# Side-chain swaps in a minibinder against a Comamonas DUF1488 family protein

Target, a DUF1488 family protein from Comamonas: MDQMDAGATYAMSPRRVVFEYQANNEARSAAISGDALERLTGAKDLAGAQQSLEAYRAHWQEIHGLAATKHDQGQEPVVIRVGDIPAS

Starting design, a 90-residue minibinder: SNSESVEIFIKRLNEFTLKFIGISILEGLGEKDPIKMVNEIFEKNGKEILKLAKKAAKTAAKKGKTLDEIQEEIYKIVKEKVEEAYKKLQ

This is the structural model for those sequences.
Amino acid sequence: MDQMDAGATYAMSPRRVVFEYQANNEARSAAISGDALERLTGAKDLAGAQQSLEAYRAHWQEIHGLAATKHDQGQEPVVIRVGDIPAS
Amino acid sequence: SNSESVEIFIKRLNEFTLKFIGISILEGLGEKDPIKMVNEIFEKNGKEILKLAKKAAKTAAKKGKTLDEIQEEIYKIVKEKVEEAYKKLQ
């Protein structure tokens, strides 16, 4: 059963949140870019680790779902980019 | 705490997490398919890159470096190795 990754980490160069998720009884790693995270959450300036990790934690289920989808499309490693976030 | 965050980061350091850095480097170099290229580079070089990155991270952690400082050292290692390998493939 999948859950929010309390051990997710923020990294720069590139700006991103790296997390683990569960799919098909497998632990997998993925990242979401800072730009994608901003678009997903509607935030304009996720400055630094605290704000970025809070945004990840608030939206972790959708983020893990996007990662699983990209994995099923054959991407490895999975990086969720701004282009992966539906416009709305 | 900062030391707890560093421990988790180092424990989770693996070839997949280093590939995120590699993808960004290859994008900056103009590579058209950075995900495919990073996988090719890491197939040959990934174990060496990971070994160097872990050694640098553990050494920096023992010196009391921050997570940001540790990540900068890892970035430099990955950048050097990815650029070196990419040049050989061109």
């Amino acid at each position: 059963m999948d859950q929010m990754d309390a051990g997710a980490t923020y990294a720069m160069s590139p700006r991103r949140v790296v997390f683990e998720y569960q799919a098909n009884n497998e632990a997998r790693s993925a990242a979401i870019s800072g730009d994608a995270l901003e678009r997903l959450t509607g935030a304009k300036d996720l400055a630094g680790a605290q704000q970025s990790l809070e945004a990840y934690r608030a939206h972790w289920q959708e983020i893990h779902g996007l990662a699983a989808t990209k994995h099923d499309q054959g991407q490895e490693p999975v990086v969720i980019r701004v282009g992966d976030i539906p416009a709305s | 705490s900062n030391s707890e965050s560093v421990e988790i980061f180092i424990k989770r350091l693996n070839e997949f997490t280093l590939k995120f850095i590699g993808i960004s480097i290859l994008e900056g170099l103009g590579e058209k398919d950075p995900i495919k290229m990073v996988n090719e580079i890491f197939e040959k070089n990934g174990k060496e890159i990971l070994k160097l990155a872990k050694k640098a991270a553990k050494t920096a952690a023992k010196k009391g470096k921050t997570l940001d400082e540790i990540q900068e050292e890892i970035y430099k290692i990955v950048k050097e190795k990815v650029e070196e390998a990419y040049k050989k493939l061109q």

## The site

The site combines strands of the target with the loops beside them. Binder helix 1 lies against the target's N-terminal segment, where binder Arg12 meets target Asp5, Gly7 and Glu20. Helix 2 covers a largely nonpolar patch formed by target Val18, Ala30, Ala31, Pro77 and Val79. Helix 3 reaches the target loop at Gln75 and Glu76, and helix 4 runs past target Tyr10, Ala11 and Ser13.

All structures and binding outcomes described here are computed, not measured. Each step applies a set of swaps to the current lead, which is the best design so far and is initially the starting design.

## Polar contacts and the nonpolar patch

Step 1 swaps binder Arg12 to Tyr and Glu27 to Phe, and the variant is far inferior by the score. In the current lead, Arg12 forms salt bridges with target Asp5 and Glu20, hydrogen bonds to the backbone of target Gly7, and rests against both Gly7 and Glu20. Binder Glu27, on helix 2, pairs with target Arg81. The variant cannot be placed reliably on the target, so its contacts are unknown. Neither uncharged aromatic side chain can form a salt bridge, which is a plausible cause.

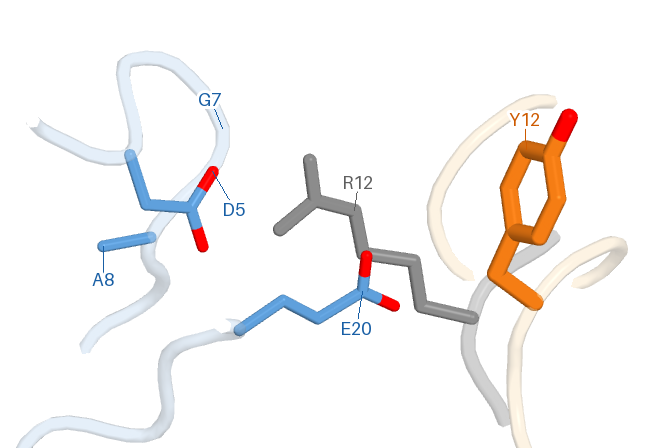
Binder Arg12 (gray) to Tyr (orange), with the variant laid onto the earlier design's pose near target Asp5, Gly7, Ala8 and Glu20 (blue). Throughout, dashed lines are the polar contacts of just the one model drawn; the text counts only contacts that most of the models share.

Step 2 combines binder Phe9 to Ser, Arg12 to Tyr and Gln71 to Leu. By the score, it is far inferior. Phe9 only grazes target Thr9, whereas Gln71, on helix 4, hydrogen bonds to the backbone of target Tyr10 and lies against target Ala11. No dependable binding mode emerges. A leucine side chain cannot hydrogen bond, so the variant probably gives up polar attachments on both helix 1 and helix 4.

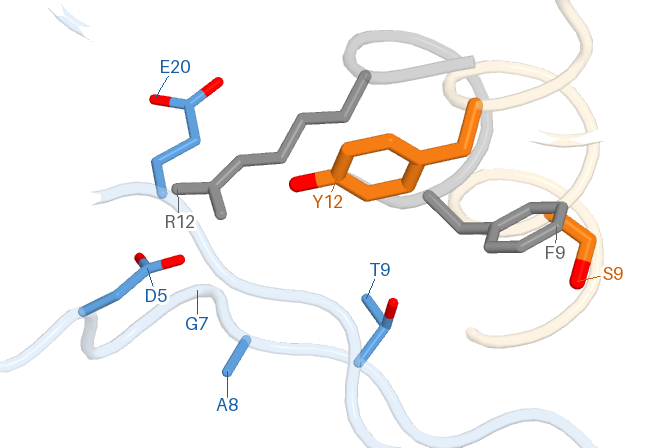
Binder Arg12 to Tyr and Phe9 to Ser, with target Asp5, Gly7, Thr9 and Glu20.

In step 3, binder Phe20 to Leu, Glu27 to Asp and Gln71 to Leu give a design that is inferior by the score. Phe20 projects from helix 2 onto target Val18, Ala30, Ala31, Pro77 and Val79. The variant's placement is uncertain, but leucine may cover this broad patch less well than a ring, and the shorter aspartate may struggle to reach target Arg81. The hydrogen-bonding amide of binder Gln71 is also removed.

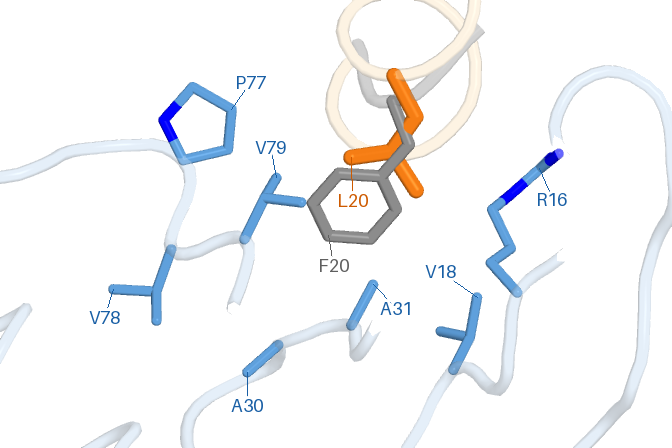
Binder Phe20 to Leu, with target Val18, Ala30, Ala31, Pro77 and Val79.

## The loops at the rim

Step 4 introduces binder Asn14 to Tyr, Ile21 to Val and Tyr75 to Lys, and the result is inferior by the score. Asn14, in the loop after helix 1, brushes target Ser29, and Ile21, on helix 2, skims target Ser13, Pro14 and Arg16. Of the three, only Tyr75 on helix 4 has a firm contact, with target Ser13. Losing its ring may matter, although the modelled complex is too uncertain to show this.

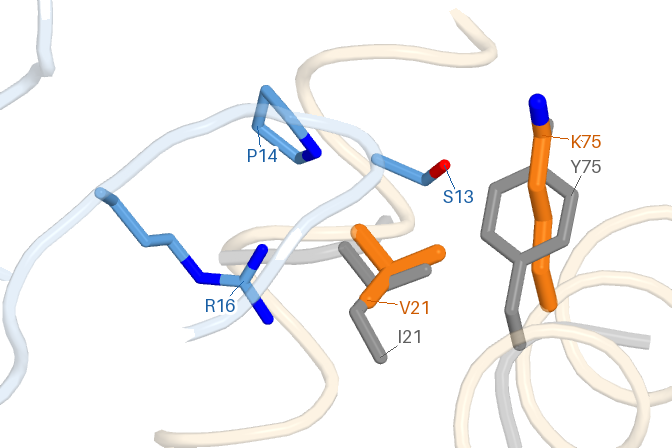
Binder Ile21 to Val and Tyr75 to Lys, with target Ser13, Pro14 and Arg16.

Step 5, binder Arg12 to Leu with Ile23 to Trp, is far inferior by the score. Ile23, on helix 2, sits against target Pro77 in the current lead, and the variant has no reliable pose to compare. Leucine offers no charge to target Asp5 and Glu20, while tryptophan may be too bulky beside the proline.

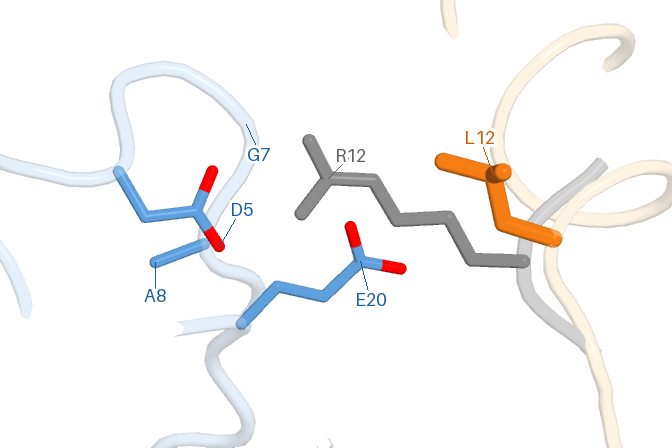
Binder Arg12 to Leu, laid onto the earlier design's pose near target Asp5, Gly7, Ala8 and Glu20.

Step 6 pairs binder Ile21 to Val with Pro34 to Lys and proves inferior by the score. Both original residues are peripheral, with Pro34 on helix 3 just reaching target Arg81. The variant's binding mode is unresolved, and these faint contacts do not explain the result.

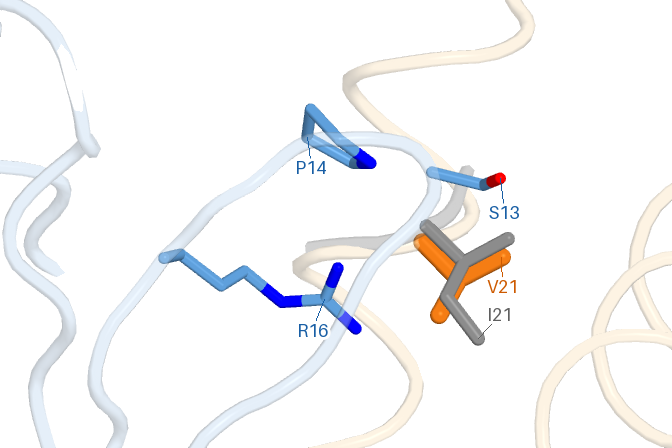
Binder Ile21 to Val, with target Ser13, Pro14 and Arg16.

Binder Thr17 to Val and Ile35 to Pro make up step 7, which is inferior by the score. Thr17, on helix 2, lightly touches target Val18, and Ile35, on helix 3, leans on target Gln75. The new contacts cannot be assigned with confidence. A proline directly after binder Pro34 might distort helix 3 as well as remove the isoleucine's packing. The starting design remains the current lead.

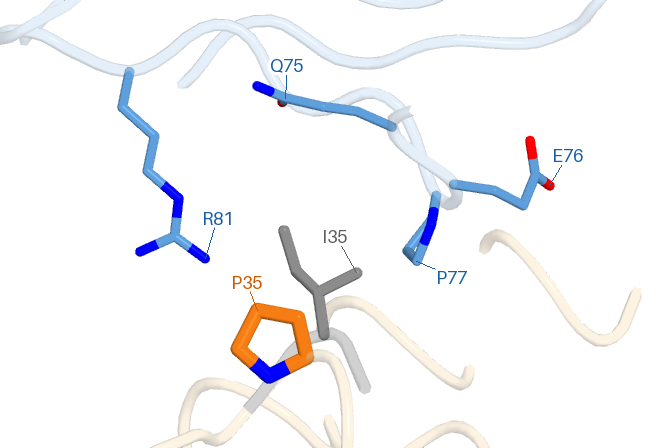
Binder Ile35 to Pro, with target Gln75, Glu76, Pro77 and Arg81.

## The strand surface around target Thr9 and Ser29

Step 8 swaps binder Phe9 to Tyr, Thr59 to Lys and Asp68 to Met, and the variant is superior by the score. Tyr9 settles against target Thr9, which phenylalanine only grazes. On helix 4, Met68 packs against target Met12, whereas aspartate has no persistent partner. Binder position 59, on helix 3, makes no lasting contact in either form. Added packing at positions 9 and 68 is a reasonable explanation, though no swap is isolated. All three are carried into the new current lead.

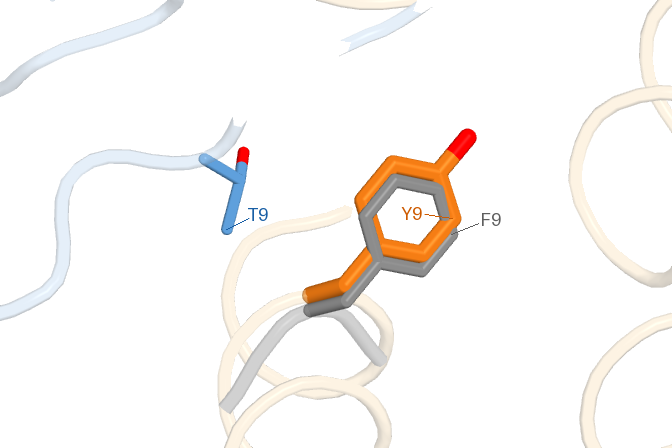
Binder Phe9 to Tyr, with target Thr9.

Step 9 changes binder Phe16 to Thr and Ile21 to Pro, both on helix 2. By the score, it is far superior. Phe16 presses against target Ser29, Ala30, Glu76 and Pro77, while Thr16 only skims Ser29, Glu76 and Pro77. Pro21 keeps the same faint contacts as isoleucine, and binder Ile23 loses its packing against target Pro77. The contacts thus become lighter and do not explain the gain. A smaller side chain might relieve crowding, or proline might bend the helix into a better fit, but both ideas are conjecture. This variant becomes the current lead.

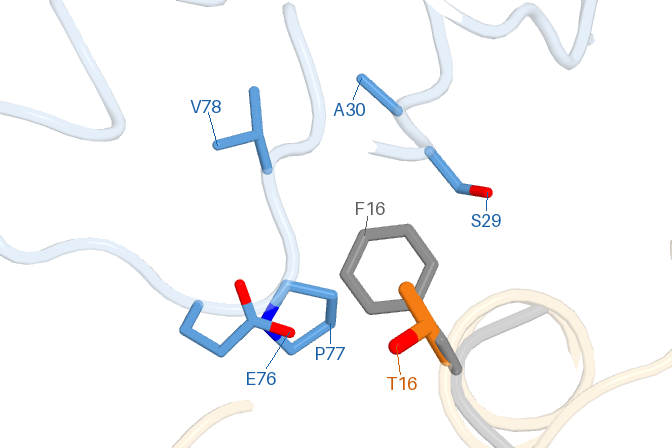
Binder Phe16 to Thr, with target Ser29, Ala30, Glu76 and Pro77.

In step 10, binder Tyr9 to Arg, Leu67 to Val and Gln71 to Arg yield a design far inferior by the score. Arg9 packs against target Thr9, which Tyr9 touches only lightly in this lead. On helix 4, however, Val67 loses leucine's slight contact with target Thr9 and Tyr10. Arg71 merely brushes those residues, giving up glutamine's backbone hydrogen bond and its packing against target Ala11. Binder Arg12 also loses its hydrogen bond to target Gly7 and its packing against target Glu20, suggesting a looser fit along the target's N-terminal segment.

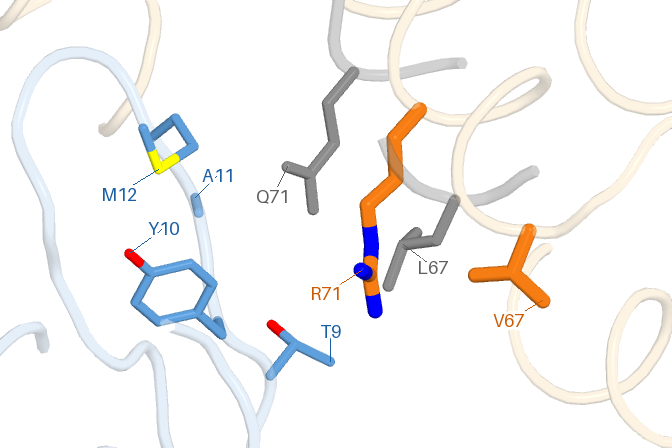
Binder Gln71 to Arg and Leu67 to Val, with target Thr9, Tyr10, Ala11 and Met12.

Step 11, binder Thr17 to Phe with Ile23 to Thr, is inferior by the score. Phe17 turns light contact with target Val18 and Ser29 into full packing, while position 23 stays marginal. Binder Tyr9 closes on target Thr9, and binder Asn14 and Thr16 gain hydrogen bonds to target Ser29 and Glu76, respectively. Against this, binder Arg12 loses its bond to the target Gly7 backbone, and binder Ile35 no longer packs against target Gln75. The ring may shift the binder enough to cost more than the added contacts return.

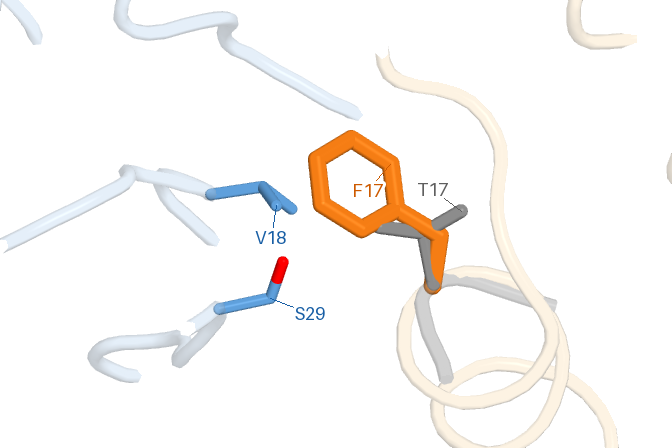
Binder Thr17 to Phe, with target Val18 and Ser29.

Step 12 swaps binder Arg12 to Ala and Gln71 to Gly, and the outcome is far inferior by the score. Ala12 makes none of arginine's interactions and just reaches target Thr9. Gly71 has no stable contact, and binder Ile8 loses its packing against target Gly7. These residues are probably too small to hold helices 1 and 4 against the target.

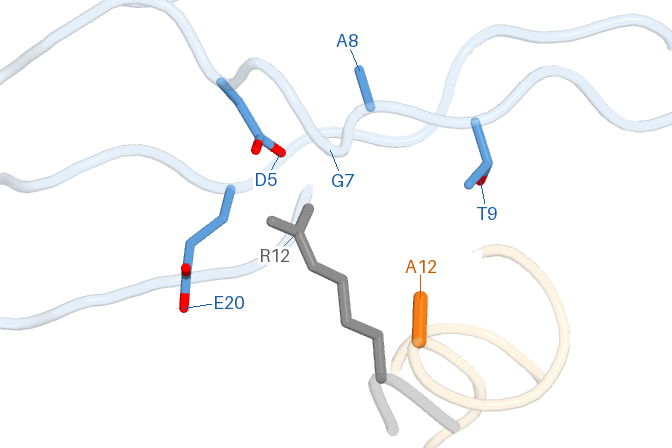
Binder Arg12 to Ala, with target Asp5, Gly7, Thr9 and Glu20.

Binder Thr17 to Val and Ser24 to Gly make up step 13, which is superior by the score. Val17, like threonine, only grazes target Val18 and Ser29, and Gly24 gives up serine's contact with target Pro14. The gains lie elsewhere: binder Asn14 hydrogen bonds to target Ser29, binder Thr16 hydrogen bonds to target Glu76, and binder Ile23 again rests on target Pro77. Helix 2 may seat better, here without the losses seen in step 11. Thr17 to Val also appears in the inferior step 7, so it cannot be called favorable on its own. Both swaps pass into the current lead.

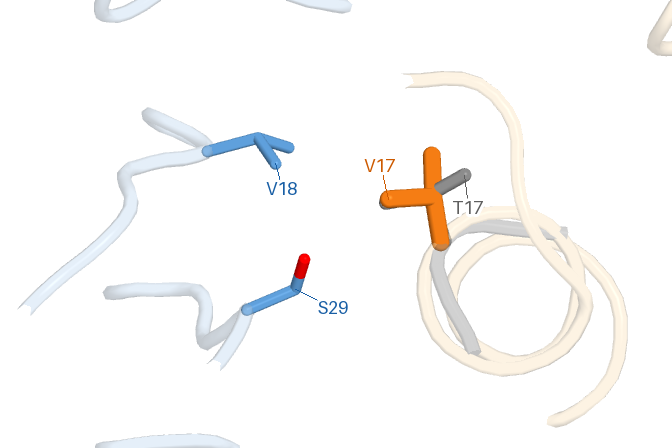
Binder Thr17 to Val, with target Val18 and Ser29.

## The target's acidic pair and its surroundings

Step 14 combines binder Arg12 to Leu, Ile23 to Arg and Tyr75 to Lys. The design is far inferior by the score, and its position on the target is poorly defined. It removes the positive charge facing target Asp5 and Glu20 and adds charges where the current lead packs against uncharged target Pro77 and Ser13. Positive charge elsewhere apparently does not substitute for the salt bridges.

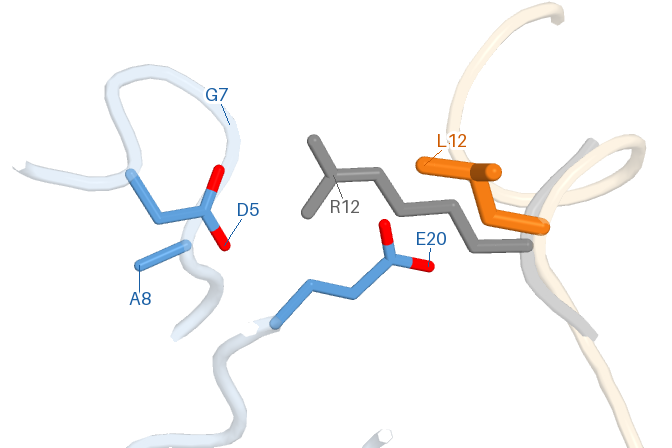
Binder Arg12 to Leu, superimposed on the earlier design's pose with target Asp5, Gly7, Ala8 and Glu20.

With binder Tyr9 to Lys, Arg12 to Tyr and Ile23 to Thr, step 15 is far inferior by the score. No trustworthy complex is predicted. Besides losing arginine's charge, the variant replaces side chains that lie against target Thr9 and Pro77, so polar and packing losses may compound.

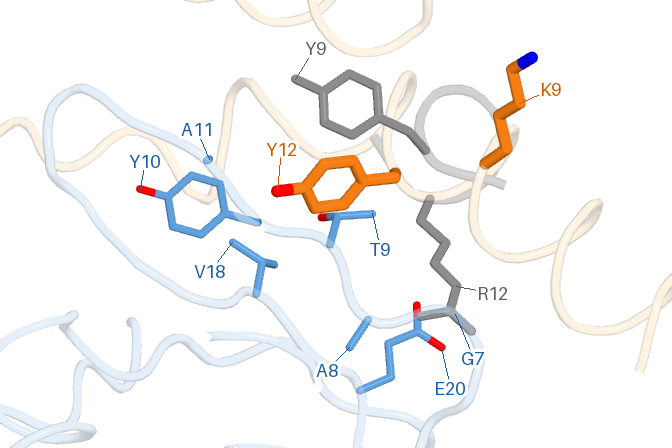
Binder Arg12 to Tyr and Tyr9 to Lys, laid onto the earlier design's pose near target Gly7, Thr9, Val18 and Glu20.

Step 16 pairs binder Arg12 to Asn with Asn14 to Thr and is inferior by the score. Asn12 keeps the hydrogen bond to the target Gly7 backbone but forms no salt bridges, and Thr14 no longer hydrogen bonds to target Ser29. Binder Val17 and Met68 gain packing against target Val18 and Met12, while binder Thr16 loses its bond to target Glu76 and binder Ile23 its packing against target Pro77. The retained backbone bond may soften the decline, but it does not appear sufficient.

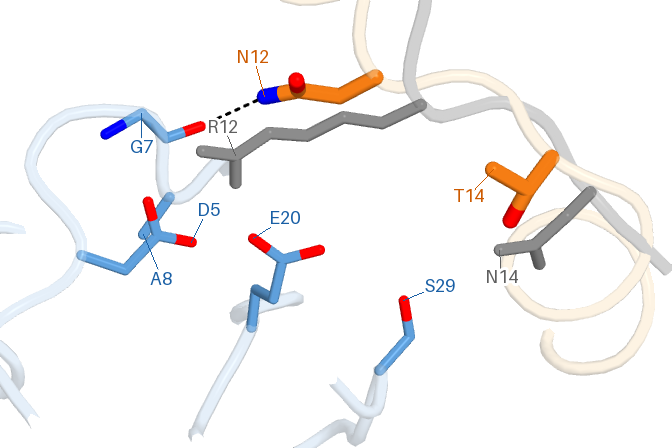
Binder Arg12 to Asn and Asn14 to Thr, with target Asp5, Gly7, Glu20 and Ser29.

In step 17, binder Arg12 to His and Phe20 to Ile give a variant inferior by the score. His12 makes only glancing contact with target Glu20. Ile20 retains target Arg16, Pro77 and Val79 and adds Pro14, but no longer covers target Val18, Ala30 and Ala31. Binder Thr16 gains packing against target Glu76 and Pro77, as does binder Val17 against target Val18, yet the salt bridge from binder Glu27 to target Arg81 breaks. The new packing seems not to offset the lost charge pairs and aromatic ring.

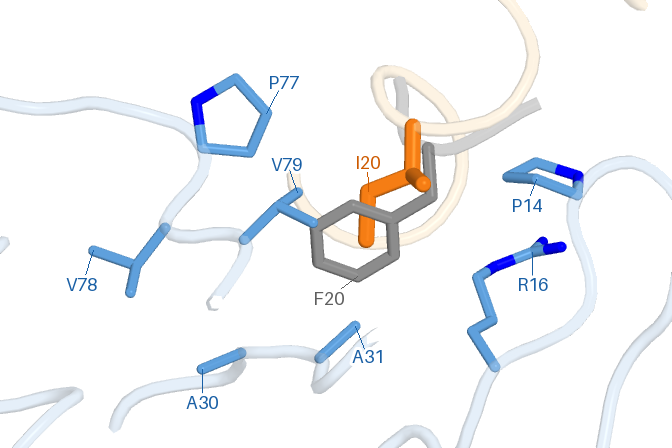
Binder Phe20 to Ile, with target Pro14, Arg16, Ala30, Ala31, Pro77 and Val79.

## The whole interface

The best design overall comes from step 13. It is far superior to the start by the score, and its interface is predicted with confidence. It carries Phe9 to Tyr, Phe16 to Thr, Thr17 to Val, Ile21 to Pro, Ser24 to Gly, Thr59 to Lys and Asp68 to Met.

Final design: SNSESVEIYIKRLNETVLKFPGIGILEGLGEKDPIKMVNEIFEKNGKEILKLAKKAAKKAAKKGKTLMEIQEEIYKIVKEKVEEAYKKLQ

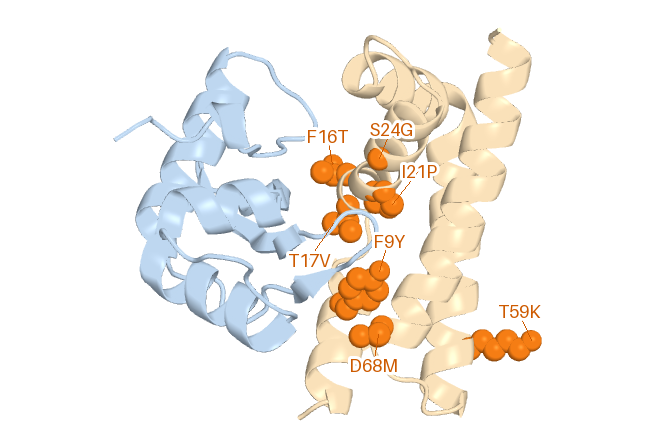
The final complex, with the target in pale blue, the binder in pale orange and side chains that differ from the start as orange spheres.

The predictions favor a binder that covers the nonpolar patch and holds it between well-matched polar contacts. At binder position 12 they favor arginine, whose long, positively charged side chain reaches target Asp5, Glu20 and the Gly7 backbone together. They also favor phenylalanine at binder position 20 to span the patch, glutamate at 27 opposite target Arg81, and glutamine at 71 to bond with the target Tyr10 backbone. Every variant altering one of these positions is inferior, although each carries more than one swap.

Around this core, the preferred design packs binder Ile8, Tyr9, Ile23, Ile35 and Tyr75 against the target and adds hydrogen bonds from binder Asn14, Thr16 and Asn39. Along helix 2, the predictions favor compact residues, supported only as pairs: Thr16 with Pro21, and Val17 with Gly24. They disfavor designs that remove the charge at binder position 12, shrink position 20, or add bulk at 17 or 23. Extra contact does not by itself improve predicted binding, particularly when it comes at the expense of salt bridges or hydrogen bonds to the target's backbone.